Editing a Minibinder Against a Viral A-type Inclusion Protein

A single tryptophan lies among the methionines, phenylalanines and histidines of the site we will be looking at. It belongs to our target, a Sphingobacteriaceae protein annotated as a viral A-type inclusion protein, possibly shown here as just one domain.

The target sequence was MKKTALLALLAGILYSCSGNSSQETGADTAQTQDEAKQLFSRVIAVHDEVMTYERMILENRAKLDSIAKLDLPSPVKDSAILLSKNLTVAENAMSDWMHKFEPDYSAKSKGEAIKYLTAEESKIKKVDTLTKNAIRASWEFYTKYKK

The starting binder, a helical protein of 84 residues, was SASRREAARNALNFLIYIFYYKLTRSGELTEEKLELLERGMETDDLDEKLAALEALVALKESEGVEVSDIIADMIEDIRRAIAQ

Folding the sequences together gives this model.
Amino acid sequence: MKKTALLALLAGILYSCSGNSSQETGADTAQTQDEAKQLFSRVIAVHDEVMTYERMILENRAKLDSIAKLDLPSPVKDSAILLSKNLTVAENAMSDWMHKFEPDYSAKSKGEAIKYLTAEESKIKKVDTLTKNAIRASWEFYTKYKK
Amino acid sequence: SASRREAARNALNFLIYIFYYKLTRSGELTEEKLELLERGMETDDLDEKLAALEALVALKESEGVEVSDIIADMIEDIRRAIAQ
């Protein structure tokens, strides 16, 4: 899945173009409705970006576990174990977010929905950063010891 | 070319995964619901993913649990995007 999924969901402005709000993009009420939908679309896009890393987590964890079994100095093996654990932590952070996220915001006022979705976008972006950092660190370690 | 269908795939996957994790936590994940969700997660076919999700919604409705207007609107938008 591509980062353009974020833009495609925010180009769900398509979404507003297919709906009434595209005709009143300047109105406060229309802006507030569009804003919650735009936020939700951004949350979905970040979630989908993070989900694209699942295969890389699995592969990198397997590579690190293999290095941890080699006859190497303890600090190198300890680093492989720690990096493998960090990949698992990132994967669990995503699972935890999915358990807690509430996609049904219909009972919230428009302002409360925007506040909630803004906070959730921030949380899932932190999961994205955590995941990217864990993958990058594991890949850099692996390439050093693959020779 | 197919950006609308890709957005539909993303929204389908999102809803399927969110329902899976929420039902697991709530203890409401029956064998029938699990089979639907696993079918939706494992297939690459958009029509099959949508069918699995719609079957889950119908099952929840038969139990007296209606999905919100927000979720219903997402599913309708997905249906339109798949149908072109």

Every structure was computed, and every statement about binding comes from a prediction, not a measurement.

The binder's first helix lay across the site, with F14 against that tryptophan, target W97, and its fourth helix reached target F40, Y105 and S106. Each round edited the best binder so far, which I will call the incumbent.

We begin with D73L/D77A, in the fourth helix. D73 had no steady partner, while D77 hydrogen-bonded to target Y15. Carrying both edits, the binder was predicted to be severely impaired. It could no longer be placed reliably on the target, so contacts cannot tell us which edit mattered.

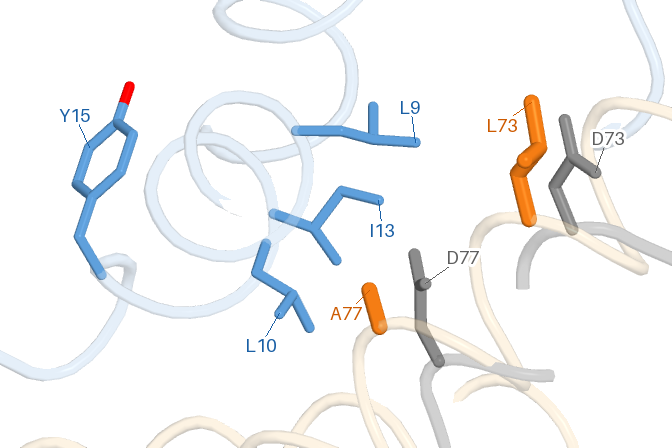
D73L/D77A near target L9, L10, I13 and Y15, with old side chains in gray, new ones in orange and target residues in blue. Throughout, dashed lines are the polar contacts of just the one model drawn; a bond that most other predictions lack is treated as absent in the text.

Round two was M74Y/D77G, replacing a methionine that rested on target F40 and, again, the partner of target Y15. The pair likely disfavored complex formation, and heavily. Once more no trustworthy complex emerged. Tyrosine may have been too bulky, or glycine may have loosened the helix.

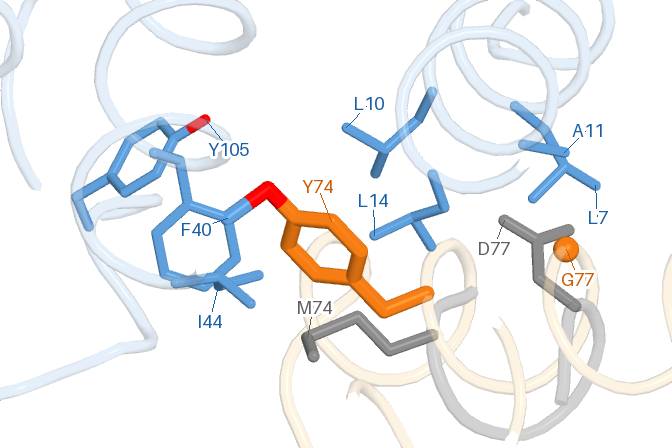
M74Y/D77G with target F40, I44 and Y105 among the surrounding residues.

A7S changed a first-helix alanine with no steady target contact. Set against the incumbent, its predicted binding was indistinguishable. The serine found no partner either, though binder N10 gained a hydrogen bond to target D48.

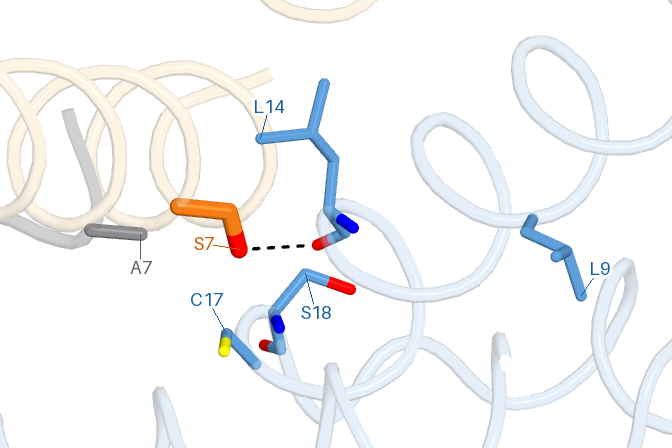
A7S near target L9, L14, C17 and S18.

D77E lengthened the acid that bonded to target Y15. Should the binder carry it, the prediction ran, affinity would hold steady. The pose shifted and the glutamate leaned on target I13, suggesting that the bond to Y15 was dispensable.

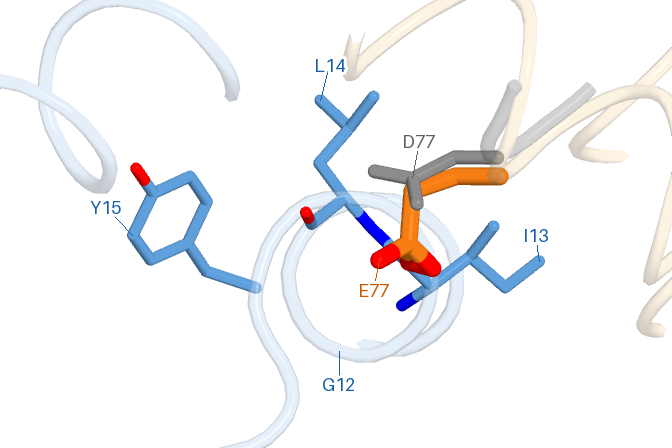
D77E beside target I13, L14 and Y15.

R25D reversed a charge in the first helix, where the arginine had formed a salt bridge with target D96 and a hydrogen bond with target H99. As a result, predicted affinity increased sharply, and this became the incumbent. In a shifted pose, the aspartate still bonded to H99, while the D96 bridge vanished, as did one between binder K22 and target E102. Perhaps a short acid suited the histidine better, enough to outweigh those losses.

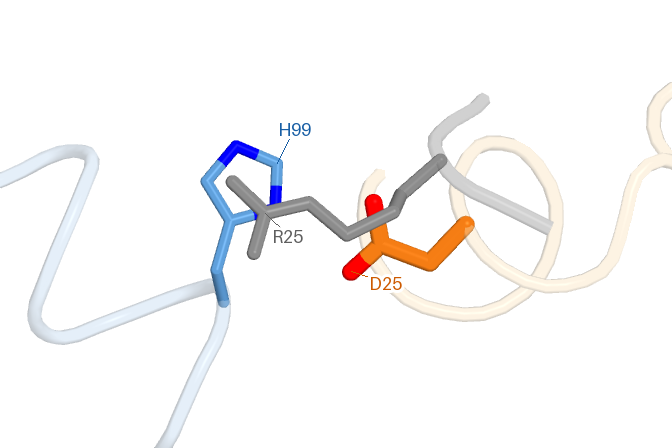
R25D at target H99, with the old binder laid onto the new pose.

L34F/E38A altered two second-helix residues without steady target contacts. With these edits, the binder was essentially unchanged in modelled binding. The pose moved, F34 met target K2, K3, A5 and L6, and A38 grazed L6 and L9. Extra contact with the target's N-terminal stretch apparently bought little.

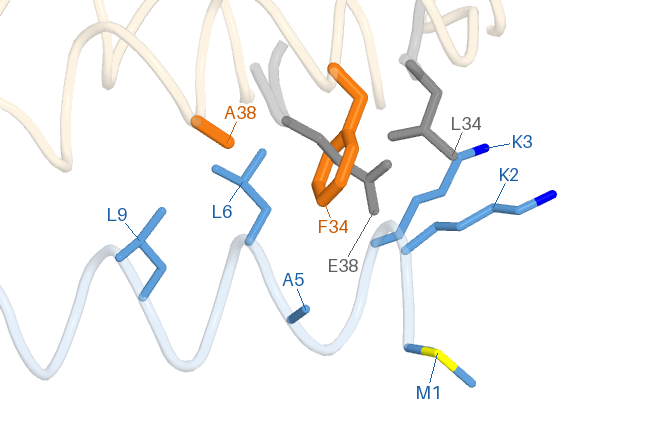
L34F/E38A near target K2, K3, A5, L6 and L9.

I70F enlarged a fourth-helix residue nestled against target F40, Y105 and S106. It likely disfavored the complex by a wide margin. The ring added contacts with target P103 and D104, but the binder shifted and its S68 lost hold of D104. The larger side chain may have fitted poorly in this particular design.

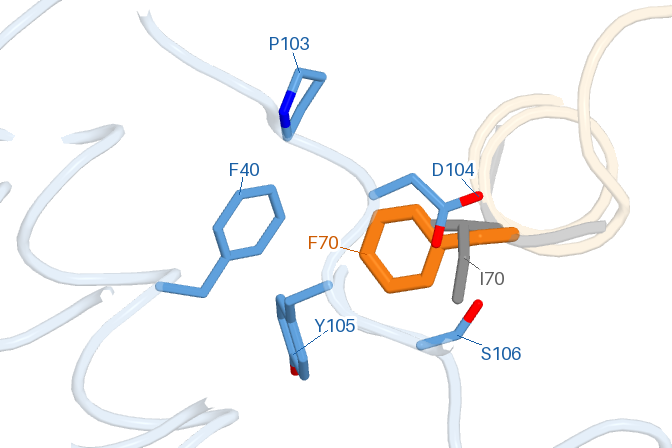
I70F among target F40, P103, D104, Y105 and S106.

R4W replaced an arginine near the binder's N-terminus that had no steady partner. Compared with the incumbent, the variant's computed binding was inferior. The pose changed, yet the tryptophan found no partner, so the contacts leave this unexplained.

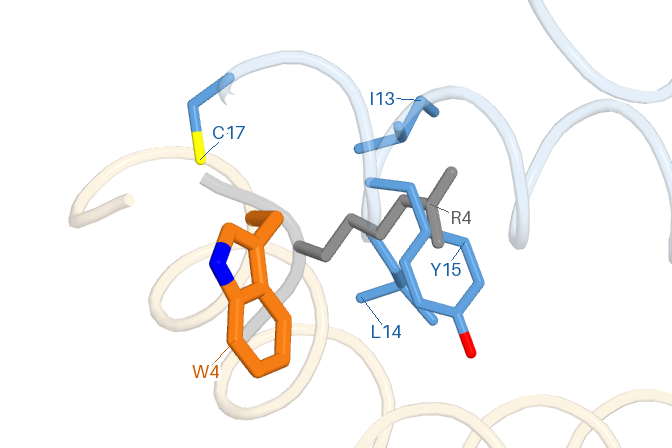
R4W near target I13, L14, Y15 and C17.

Next came S3Y/E38L. S3 only brushed target Q23, and E38 had no lasting contact. The forecast was that affinity would fall. The pose shifted and neither new residue engaged the target, so the added hydrophobic surface may simply have been left exposed.

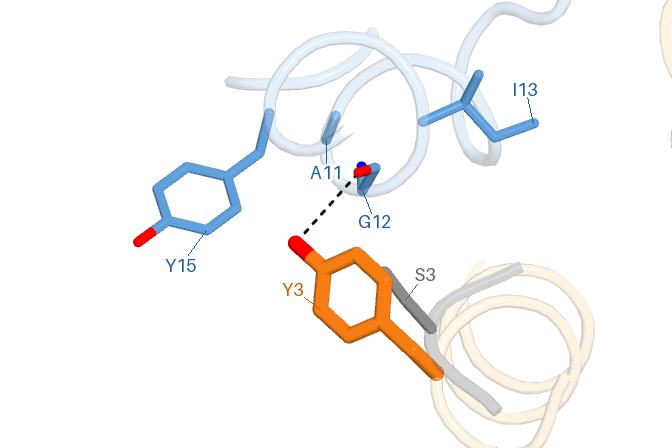
S3Y near target A11, G12, I13 and Y15.

Y20F removed the hydroxyl from a first-helix tyrosine with no steady target contact. Predicted affinity held. The pose moved, but the phenylalanine also stayed clear of the target, so the hydroxyl seemed unimportant.

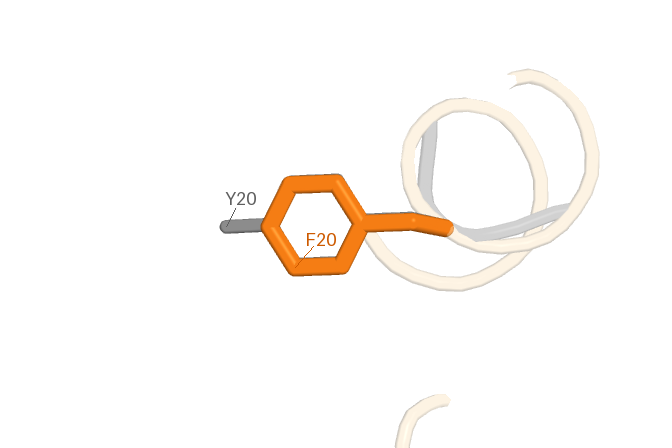
Y20F, with no target residue close enough to be drawn.

R4S returned to the unpartnered arginine. Carrying serine there, the binder was unchanged in expected binding. The pose shifted, with no new contact at this position. Losing arginine was apparently tolerable, which points to the tryptophan itself as the trouble in round eight.

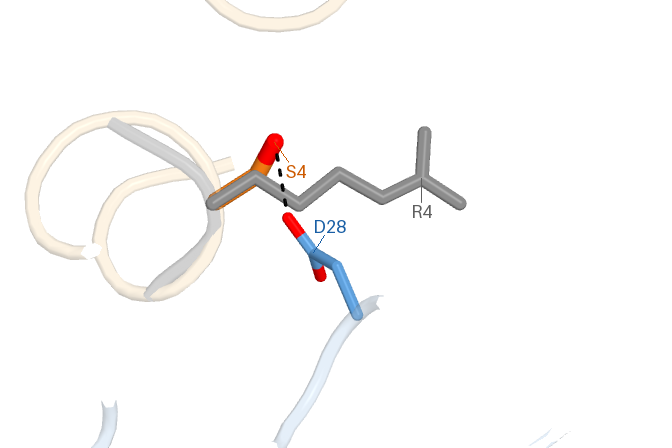
R4S near target D28.

Round twelve was K22R/D25R. K22 hydrogen-bonded to the backbone of target H99 and F101, and D25 bonded to H99. Together the edits likely disfavored complex formation strongly. No dependable pose remained. That fits a preference for an acid at position 25, although K22R could share the blame.

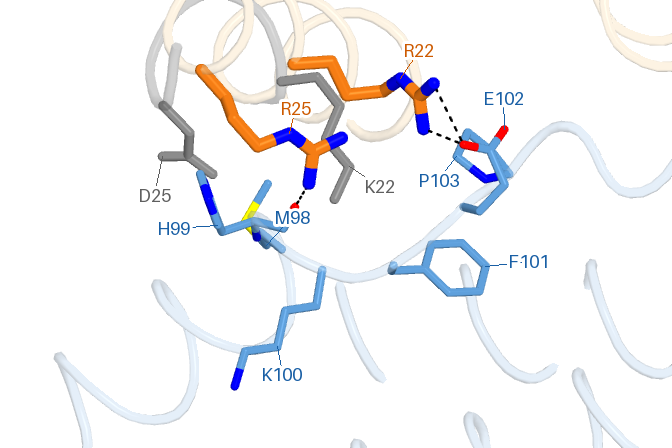
K22R/D25R beside target H99, K100, F101 and E102.

N10R/I18Y changed two first-helix residues, the asparagine lying against target D48 and the isoleucine against target M98 and P103. The variant's predicted binding proved superior, and it became the incumbent. R10 formed a salt bridge with D48 and lay along target A45, while Y18 kept only P103. In the shifted pose, binder R9 also bridged to D48, though binder E6 came close to that like charge. Charge pairing is a plausible reason for the gain, but neither edit was tested alone.

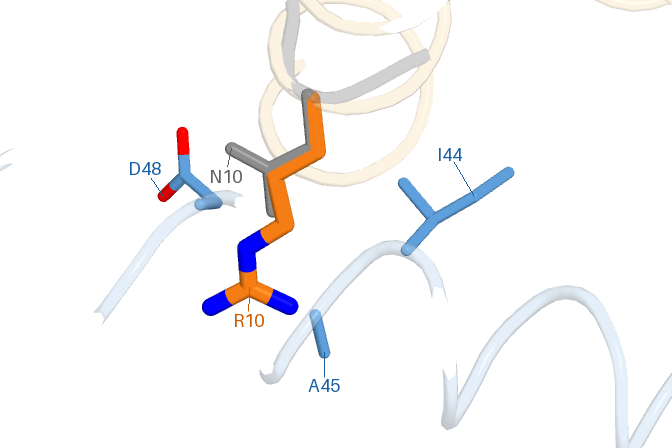
N10R beside target I44, A45 and D48.

Y20G stripped the side chain from the tyrosine that stood clear of the target. With glycine there, affinity was expected to fall steeply. The binder moved, its R10 leaving target A45 and its K22 losing the backbone bond to target F101. Since phenylalanine had been tolerated, the ring may support the binder's own fold, and glycine tends to destabilize helices.

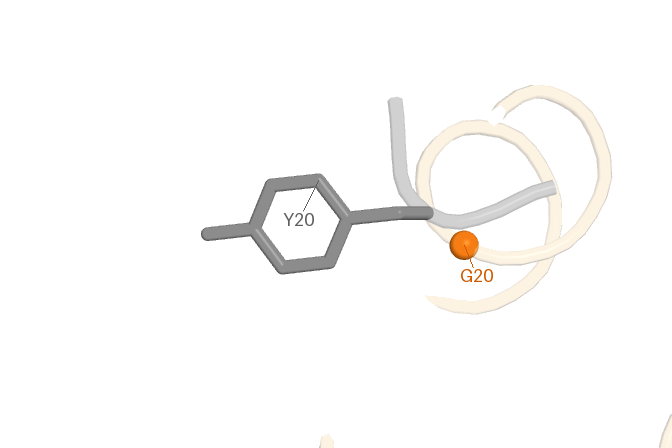
Y20G, with no target residue within drawing range.

In N13D/D25N, the first edit replaced an asparagine skimming target D48, and the second neutralized the partner of target H99. Computed affinity decreased greatly. N25 kept its bond to H99, but D13 placed a negative charge near D48, and binder K22 lost its bond to target F101. Repulsion, the missing charge at 25, or both could be responsible.

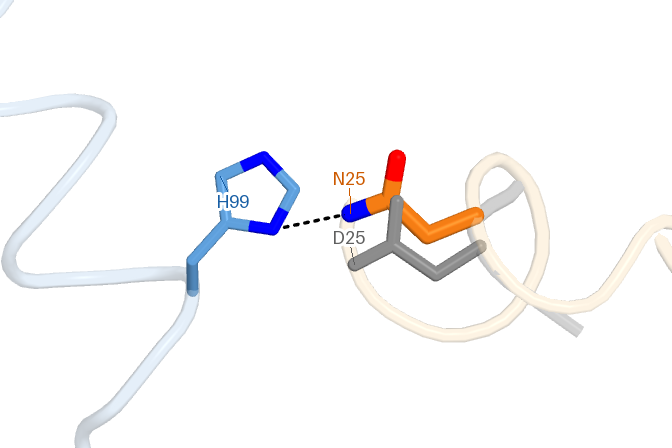
D25N at target H99.

I70F/R80E revisited the isoleucine, now touching target D104, Y105 and S106, along with an unpartnered fourth-helix arginine. Carrying the pair, the binder was about level in predicted binding. F70 reached target F40 and P103, and binder S68 gained a hydrogen bond to D104, but binder F14 lost F40 and K22 lost its backbone bonds. Either the newer incumbent or R80E may explain the contrast with round seven.

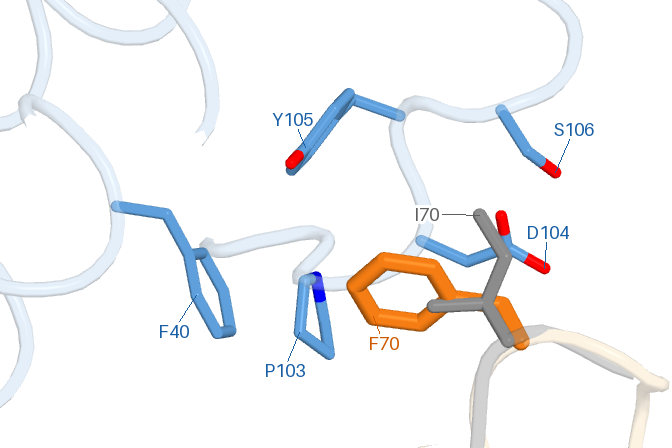
I70F among target F40, P103, D104, Y105 and S106.

Y17D put a small acid in the middle of the first helix, where tyrosine had rested on target M51. It likely favored complex formation, and it became the incumbent. With the pose adjusted, D17 hydrogen-bonded to target H47 and touched M51 and M98. As at position 25, an aspartate had met a histidine, and that pairing may explain the gain.

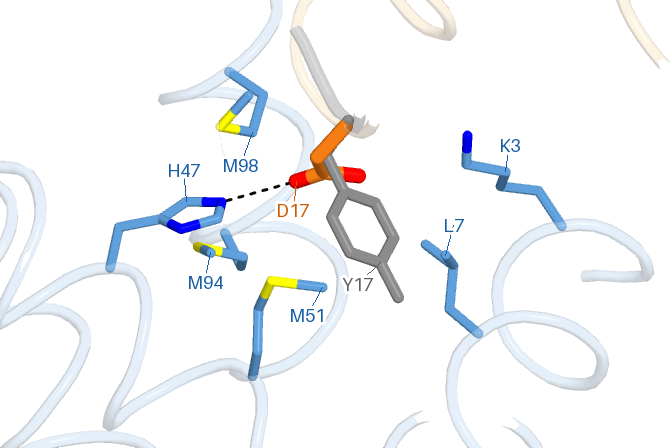
Y17D with target H47, M51, M94 and M98.

E42K/S68T changed an unpartnered second-helix glutamate and the loop serine lying against target D104. Beside the incumbent, its modelled binding was indistinguishable. The pose shifted, but threonine kept the D104 contact and lysine made none, so little had changed chemically at the interface.

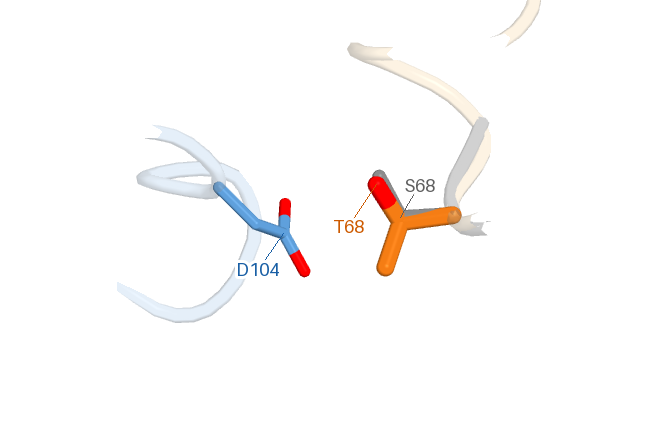
S68T at target D104.

The best design overall therefore carried N10R/Y17D/I18Y/R25D. It had a confidently modelled interface and was predicted to bind far better than the start.

Its sequence was SASRREAARRALNFLIDYFYYKLTDSGELTEEKLELLERGMETDDLDEKLAALEALVALKESEGVEVSDIIADMIEDIRRAIAQ

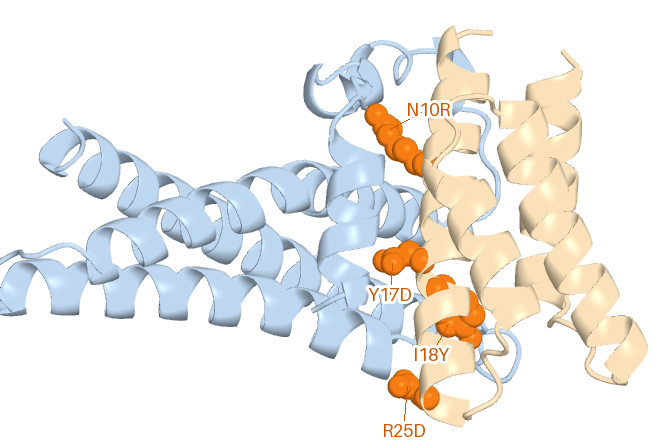
The final complex, with the target in pale blue, the binder in pale orange and the side chains that differ from the start as orange spheres.

So what does this target want? The predictions favor a helix with an aromatic center and well-placed charges around it. Binder F14, never edited, sat among target F40, I44, H47, W97, F101 and P103, while binder Y21 covered S95, M98 and H99. The clearest gains came from aspartates at binder positions 17 and 25, facing target H47 and H99. Arginine at 10, facing target D48, was favored together with tyrosine at 18, on target P103.

On the fourth helix, the favored design kept isoleucine at 70 against the target's D104 to S106 loop, methionine at 74 on target F40, and acids at 73 and 77, which ended up bridging to target K37. The predictions argue against glycine at 20, tryptophan at 4 and, less certainly, arginine at 25 or another acid near target D48. Larger hydrophobic side chains at the margins brought no predicted benefit, even when they added contacts.